The binder, a nanobody, covers the face of thioredoxin that surrounds its redox-active cysteine pair. This surface runs from an exposed tryptophan along a helix bearing a methionine, then across neighbouring loops and a short strand to the start of the C-terminal helix.

Target sequence: MSEHIHYVTDSNFEAEVLQAQTPVLVDYWAEWCGPCKMIAPILDDVAKEYAGKLKVAKLNIDENQETPAKFGIRGIPTLMLFKGGNVEATKVGALSKSQLTAFIDSNL

Starting nanobody: QLQLVESGGGLVQAGGSLRLSCTASGSALIMGWFRQGPGKEREFVAVIDVVDGRKYYVDSVKGRFTISRDNAKNTLYLQMNSLKSEDTAVYYCAAADNPIVYEFYWGKGTRVTVSS

Predicted structure:
């Protein structure tokens, strides 16, 4: 478990993501998802690199079904960037680190 | 569809070494190894970011395993040194270009048995 990754749930999503004072990148994942597991260490790197500028959160879709439905999550991994409580950008599928940092930087 | 063919598994004594290979039929942005031990779930072992060459490992194999790739052969390797009985598993190659769950392929696997 990375000390820079915030694990969120349906019950705390509003407070931890929508009301956050910094942008939040949410990773929708599941234990059975191979590509989710492949990008997990990349996300750990990004969370450390962007500390103070971006909050990186993970939501397990098997344990939390309301939030994925609300935001129309249809495939995993999905990375969704929130700014000021609004969806700023969405990227579906596993990404290389350079793709992930480009996605973040172009939407901050 | 991307095809993956693993090879290099076998029986080895504890403390020994093996090199696994995986040949991919197409391009990938991310390639990696997973393994499934007896009675266990499939677990992440290592991944290489093909774009920038960064390598990531599960903690239990750091310093012992090295993931690498030969771009010309489109072949992924896993060099496994200082093998332990807990490394006994079927090792699976994974590779894809921007994969989601349903576009993600596993190879057939190659068996590694570490004996004392």
């Amino acid at each position: 478990m990375s000390e820079h990754i915030h694990y969120v749930t349906d019950s705390n999503f509003e407070a931890e993501v929508l009301q956050a004072q910094t942008p939040v990148l949410v990773d929708y994942w599941a234990e059975w998802c191979g590509p989710c597991k492949m990008i997990a260490p990349i996300l750990d790197d990004v969370a450390k690199e962007y500390a103070g500028k971006l909050k990186v959160a993970k939501l397990n879709i098997d344990e939390n079904q309301e939030t994925p439905a609300k935001f129309g999550i249809r495939g995993i991994p999905t990375l969704m960037l929130f700014k000021g409580g609004n969806v700023e950008a969405t990227k579906v599928g596993a990404l290389s680190k350079s793709q992930l940092t480009a996605f973040i930087d172009s939407n901050l | 569809q991307l095809q993956l063919v693993e090879s290099g598994g076998g029986l080895v004594q504890a403390g020994g070494s093996l090199r696994l290979s995986c040949t991919a039929s197409g391009s990938a942005l991310i390639m990696g190894w997973f393994r499934q031990g007896p009675g266990k779930e499939r677990e992440f072992v290592a991944v290489i970011d093909v774009v920038d060459g960064r390598k990531y490992y599960v903690d239990s194999v750091k310093g012992r395993f090295t993931i690498s790739r030969d771009n010309a052969k489109n072949t992924l390797y896993l060099q496994m040194n200082s093998l332990k009985s807990e490394d006994t598993a079927v090792y699976y190659c994974a590779a894809a270009d921007n994969p989601i769950v349903y576009e993600f392929y596993w190879g057939k696997g190659t068996r590694v048995t570490v004996s004392s």

Nothing here is measured: the structures are predictions, and every outcome is inferred from them. Residues are numbered sequentially along each chain, not by an antibody scheme.

In the starting design, our first reference, binder I30, F34, V47, A94 and F104 surround target M38. Binder P99, I100 and V101, in CDR3, reach target A94, V92 and I76 respectively, while binder D49 and Y56 form hydrogen bonds to the target's K97 backbone and D45. Each variant is made from the reference, the best design so far, and compared with it.

## Variant 1: L29Y

The swap L29Y gives a far poorer predicted binder. Binder L29, in CDR1, only grazes target Q99, yet with tyrosine there the complex cannot be modelled reliably. The larger, rigid ring may not fit this edge of the site, but so slight a contact does not explain the loss.

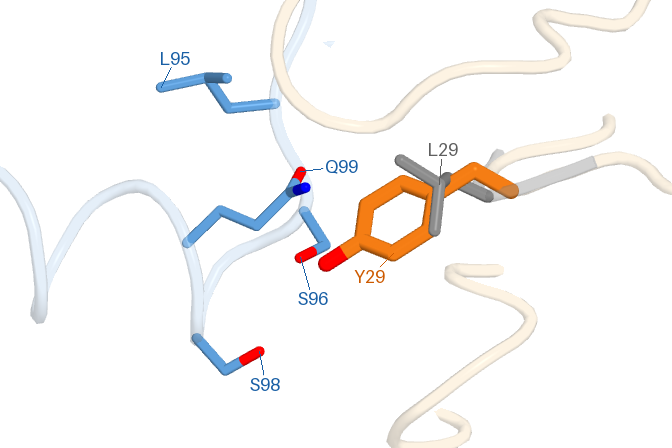
L29Y laid onto the reference pose, with the old side chain gray, the new one orange, and target L95, S96, S98 and Q99 blue. These views use one predicted model apiece and draw its polar contacts as dashes; a bond that most other predictions lack is treated as absent in the text.

## Variant 2: N98Y

With N98Y, predicted affinity falls sharply. Binder N98 lies lightly along target V92 to L95, and the variant has no dependable placement. A small amide can approach exposed backbone closely, whereas a phenol ring probably needs more room than CDR3 has here.

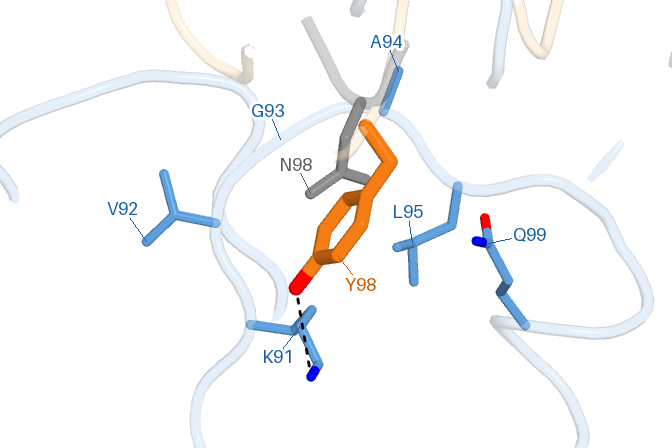
N98Y beside target K91 to L95 and Q99.

## Variant 3: I30G

I30G is predicted to be strongly deleterious. Binder I30 rests against target M38, A94 and L95, and without it the binding mode becomes uncertain. Glycine removes the whole nonpolar side chain and makes the backbone more flexible, and either could contribute.

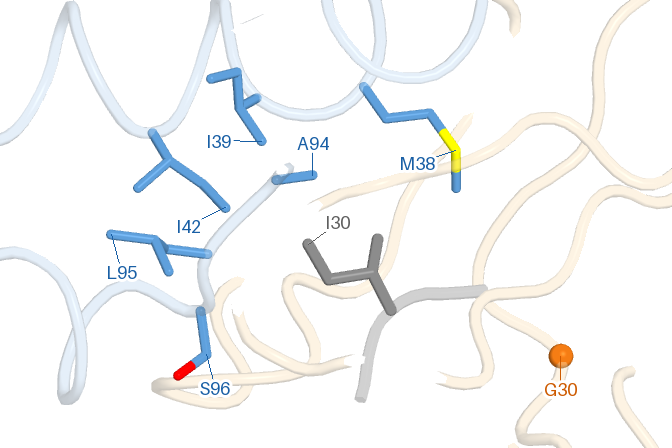
I30G laid onto the reference pose, near target M38, I42, A94 and L95.

## Variant 4: A94G

The predicted effect of A94G in the binder is strongly negative. This alanine, at the base of CDR3, touches target M38, while the glycine variant finds no convincing orientation. Only a methyl group is lost, so loosening of the strand that supports the loop may matter as much as the contact.

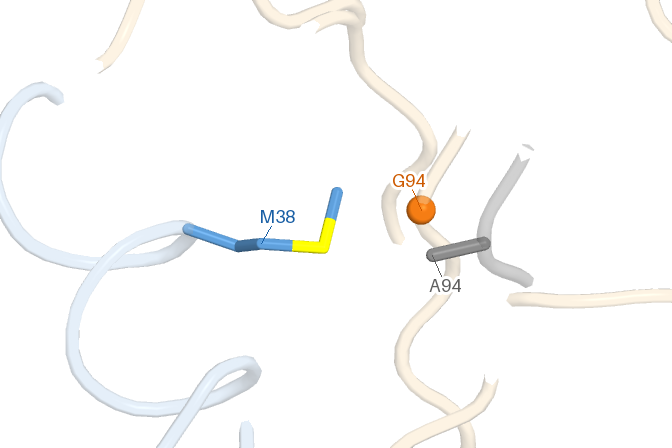
Binder swap A94G next to target M38.

## Variant 5: M31W

M31W is predicted to diminish binding greatly. Binder M31 makes only a glancing contact with target M38, and the tryptophan variant cannot be placed with confidence. A bulky indole in place of a flexible chain may disturb the nanobody's own packing just behind the interface.

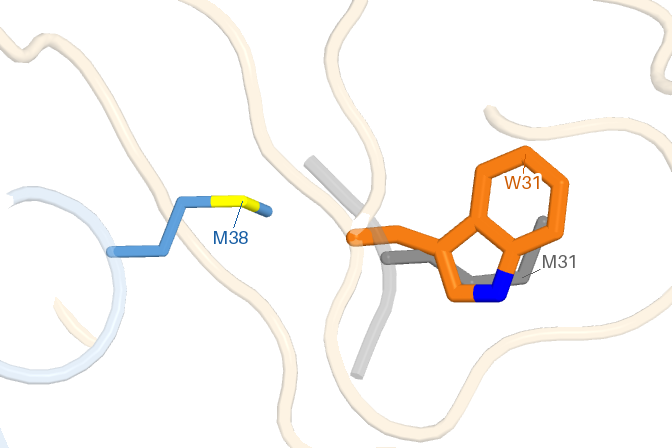
M31W shown with target M38.

## Variant 6: F104T

F104T makes a poorer predicted binder. Binder F104, late in CDR3, covers target G34, P35 and M38 at the start of the active-site helix. The threonine variant has no trustworthy pose, plausibly because its short, partly polar side chain cannot span that nonpolar patch.

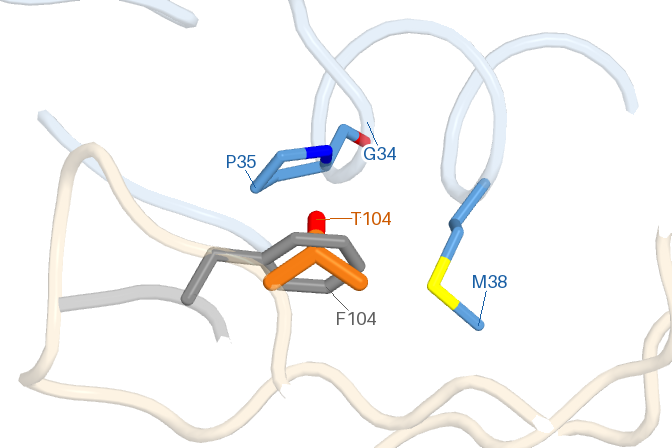
F104T facing target G34, P35 and M38.

## Variant 7: G32V

Predicted affinity falls steeply with G32V. Binder G32 just brushes target M38, and valine leaves the docking unresolved. The absence of a side chain here may be what gives the target methionine its space.

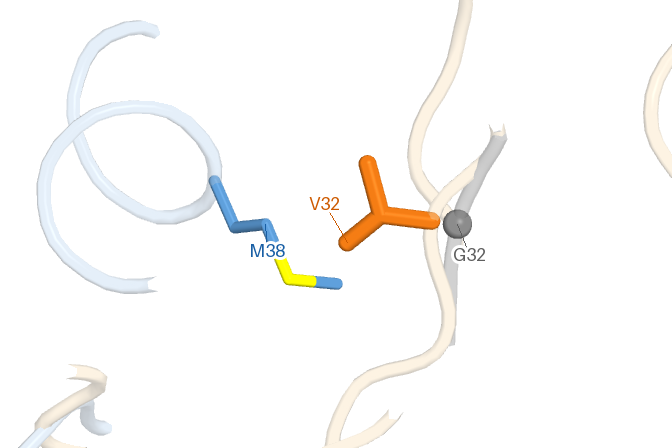
G32V laid onto the reference pose, beside target M38.

## Variant 8: I100T

I100T has a negative predicted effect. Binder I100 leans on target V92, which the smaller, more polar threonine hardly reaches. Neighbouring binder P99 also loses its contacts with target P35 and A94, including a backbone hydrogen bond to the latter. Elsewhere, the backbone of binder R42 gains a hydrogen bond to target K37, but binder E41 comes near the like-charged target E31. Together these suggest a less favourable seating, and the starting design remains the reference.

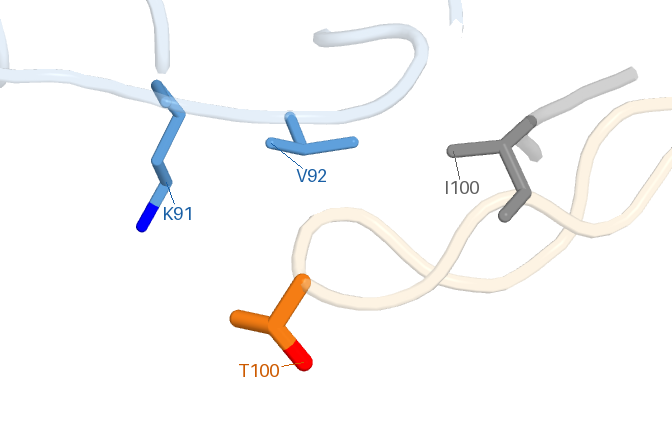
I100T near target K91 and V92, with the old binder laid onto the new pose.

## Variant 9: I30L

I30L is predicted to boost binding. Leucine keeps the contact with target M38 but gives up those with target A94 and L95, and binder A94 also loses its contact with target M38. The contacts alone therefore do not explain the gain. Taken with the glycine result, it suggests that this position needs nonpolar bulk, which may fit more comfortably when the branch is one carbon farther from the backbone. I30L is carried forward in the new reference.

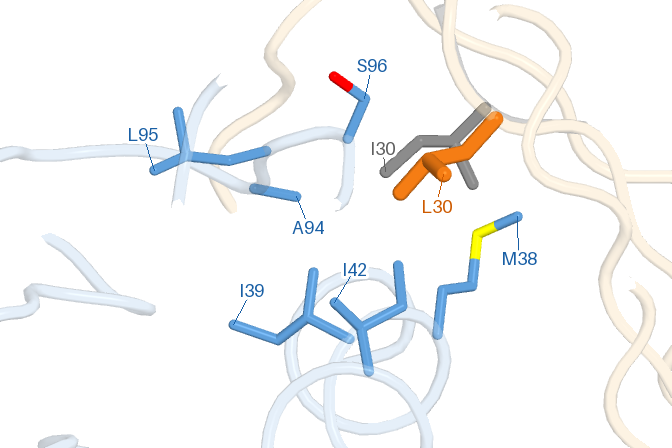
I30L among target M38, I39, I42, A94, L95 and S96.

## Variant 10: F104M

Predicted affinity rises with F104M. Methionine covers the same target residues as phenylalanine, G34, P35 and M38, but the rest of CDR3 changes its grip. Binder N98 gains a hydrogen bond to the backbone of target A94 as binder P99 loses its own. Binder Y102 takes over from binder V101 against target W32, and binder I100 leaves target V92.

A long, flexible side chain may preserve the coverage that threonine presumably lacks while letting the loop settle differently. The reference now carries I30L/F104M.

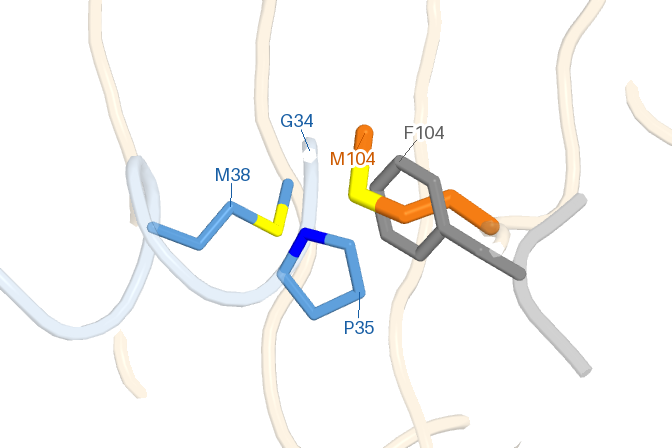
F104M against target G34, P35 and M38.

## Variant 11: I100Y

I100Y is predicted to be deleterious. In this reference, binder I100 only skims target G93 and A94, and tyrosine makes no consistent contact at all. The hydrogen bond from binder N98 to target A94 disappears, as does the contact of binder Y102 with target W32. The cost thus seems to come indirectly, through the shape of the loop.

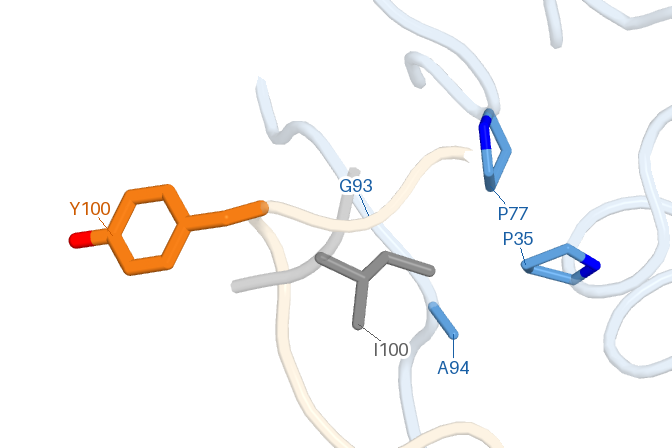
I100Y with target P35, P77, G93 and A94.

## Variant 12: L29Y in the I30L/F104M background

On the current reference, L29Y again has a strongly negative predicted effect. Binder L29 now sits more firmly against target Q99, and tyrosine once more leaves the complex without a reliable arrangement. The same result in both backgrounds suggests that the ring itself suits this position poorly.

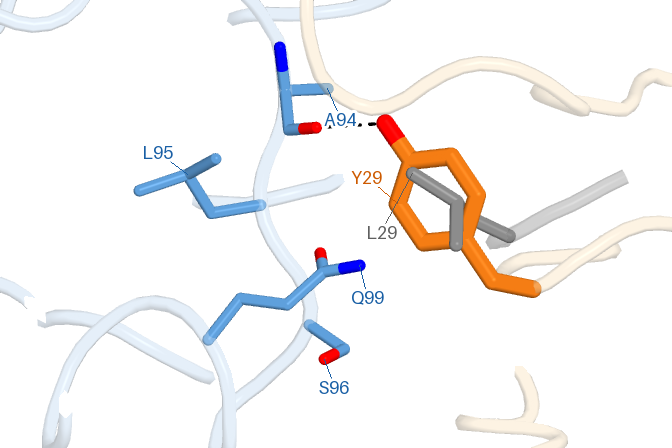
L29Y beside target A94, L95, S96 and Q99.

## Variant 13: D49N

D49N yields a much poorer predicted binder. Binder D49, in CDR2, contacts target S96 and hydrogen-bonds to the backbone of target K97, whereas the variant's pose is too uncertain to interpret. K97 begins a helix, where free backbone NH groups favour a negatively charged partner. Asparagine has nearly the same shape but no charge, which points to the carboxylate as the important feature.

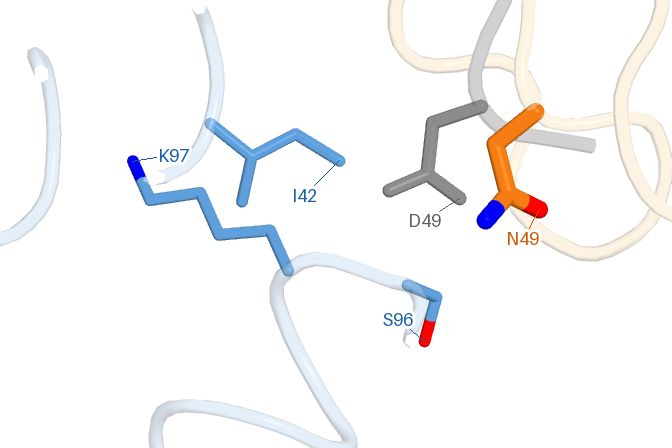
D49N near target I42, S96 and K97.

## Variant 14: Y102W

Y102W is predicted to be roughly neutral. Both rings lie against target W32 and I76, and tryptophan adds a contact with target G75 and a backbone-to-backbone hydrogen bond with I76. These additions bring no clear advantage, perhaps because tyrosine already supplies the useful aromatic surface. The reference keeps Y102.

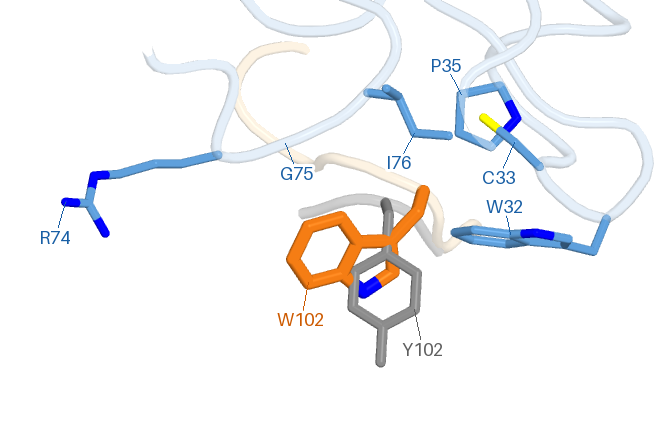
Y102W with target W32, C33, P35 and R74 to I76.

## Variant 15: D49Y

D49Y is predicted to diminish binding severely. The aspartate's contacts with target S96 and K97 are gone, and the nanobody docks differently, with tyrosine hydrogen-bonding to the backbone of target W32 and G34. As with asparagine, losing the carboxylate probably removes an anchor, and the new bonds do not appear to compensate.

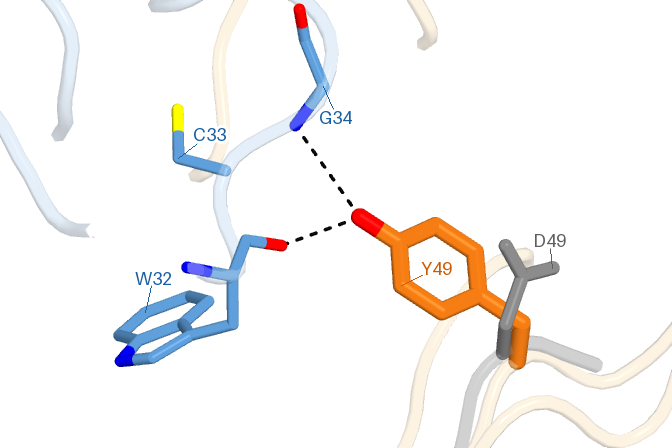
D49Y near target W32, C33 and G34, with the old binder laid onto the new pose.

## Variant 16: V51F

With V51F, predicted affinity falls a long way. Binder V51 sits against target S96, but phenylalanine, though larger, scarcely meets it. Binder N98 also loses its hydrogen bond to target A94, so the ring may shift the nanobody enough to affect CDR3.

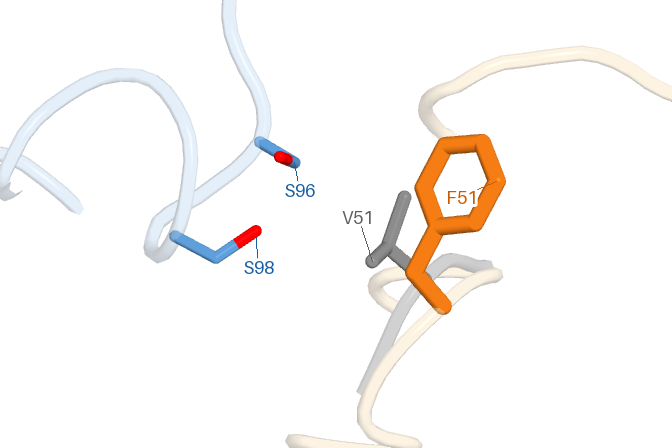
V51F beside target S96 and S98.

## The resulting design

The best design overall is I30L/F104M, a far better predicted binder than the start, with a confidently modelled interface.

Final sequence: QLQLVESGGGLVQAGGSLRLSCTASGSALLMGWFRQGPGKEREFVAVIDVVDGRKYYVDSVKGRFTISRDNAKNTLYLQMNSLKSEDTAVYYCAAADNPIVYEMYWGKGTRVTVSS

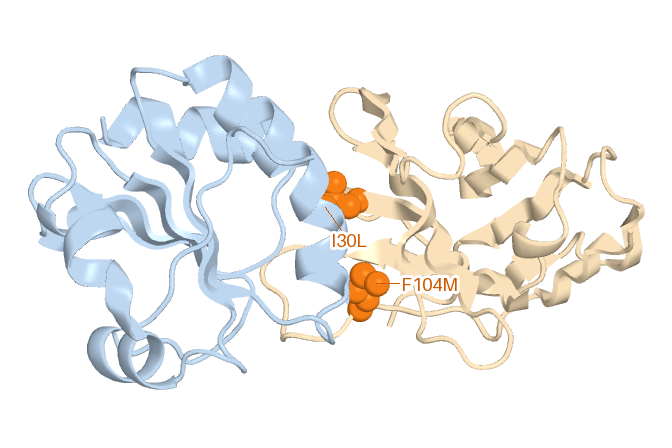
The whole final complex, with thioredoxin pale blue, the nanobody pale orange and the I30L/F104M side chains as orange spheres.

## What this surface wants from a binder

The predictions favour a close nonpolar enclosure around target M38, made by binder L30, F34, V47 and M104. Leucine is preferred to isoleucine at 30 and methionine to phenylalanine at 104, while much smaller residues fare poorly. Binder F34 and V47 are untested, as is binder Y56, which lies along target P41, I42 and D45, so their roles rest on modelled contacts alone.

Around that centre, the predictions favour polar groups that meet exposed target backbone: an aspartate at binder 49 for target K97, and an asparagine at binder 98 for target A94. An aromatic ring at binder 102, either tyrosine or tryptophan, suits target W32 and I76, and aliphatic side chains are preferred at binder 29, 51 and 100.

They argue against removing the charge at binder 49, putting glycine at 30 or 94, threonine at 100 or 104, or valine at 32, and against the aromatic swaps tried at 29, 31, 49, 51, 98 and 100. On this surface, a light contact is no sign of room for a larger side chain.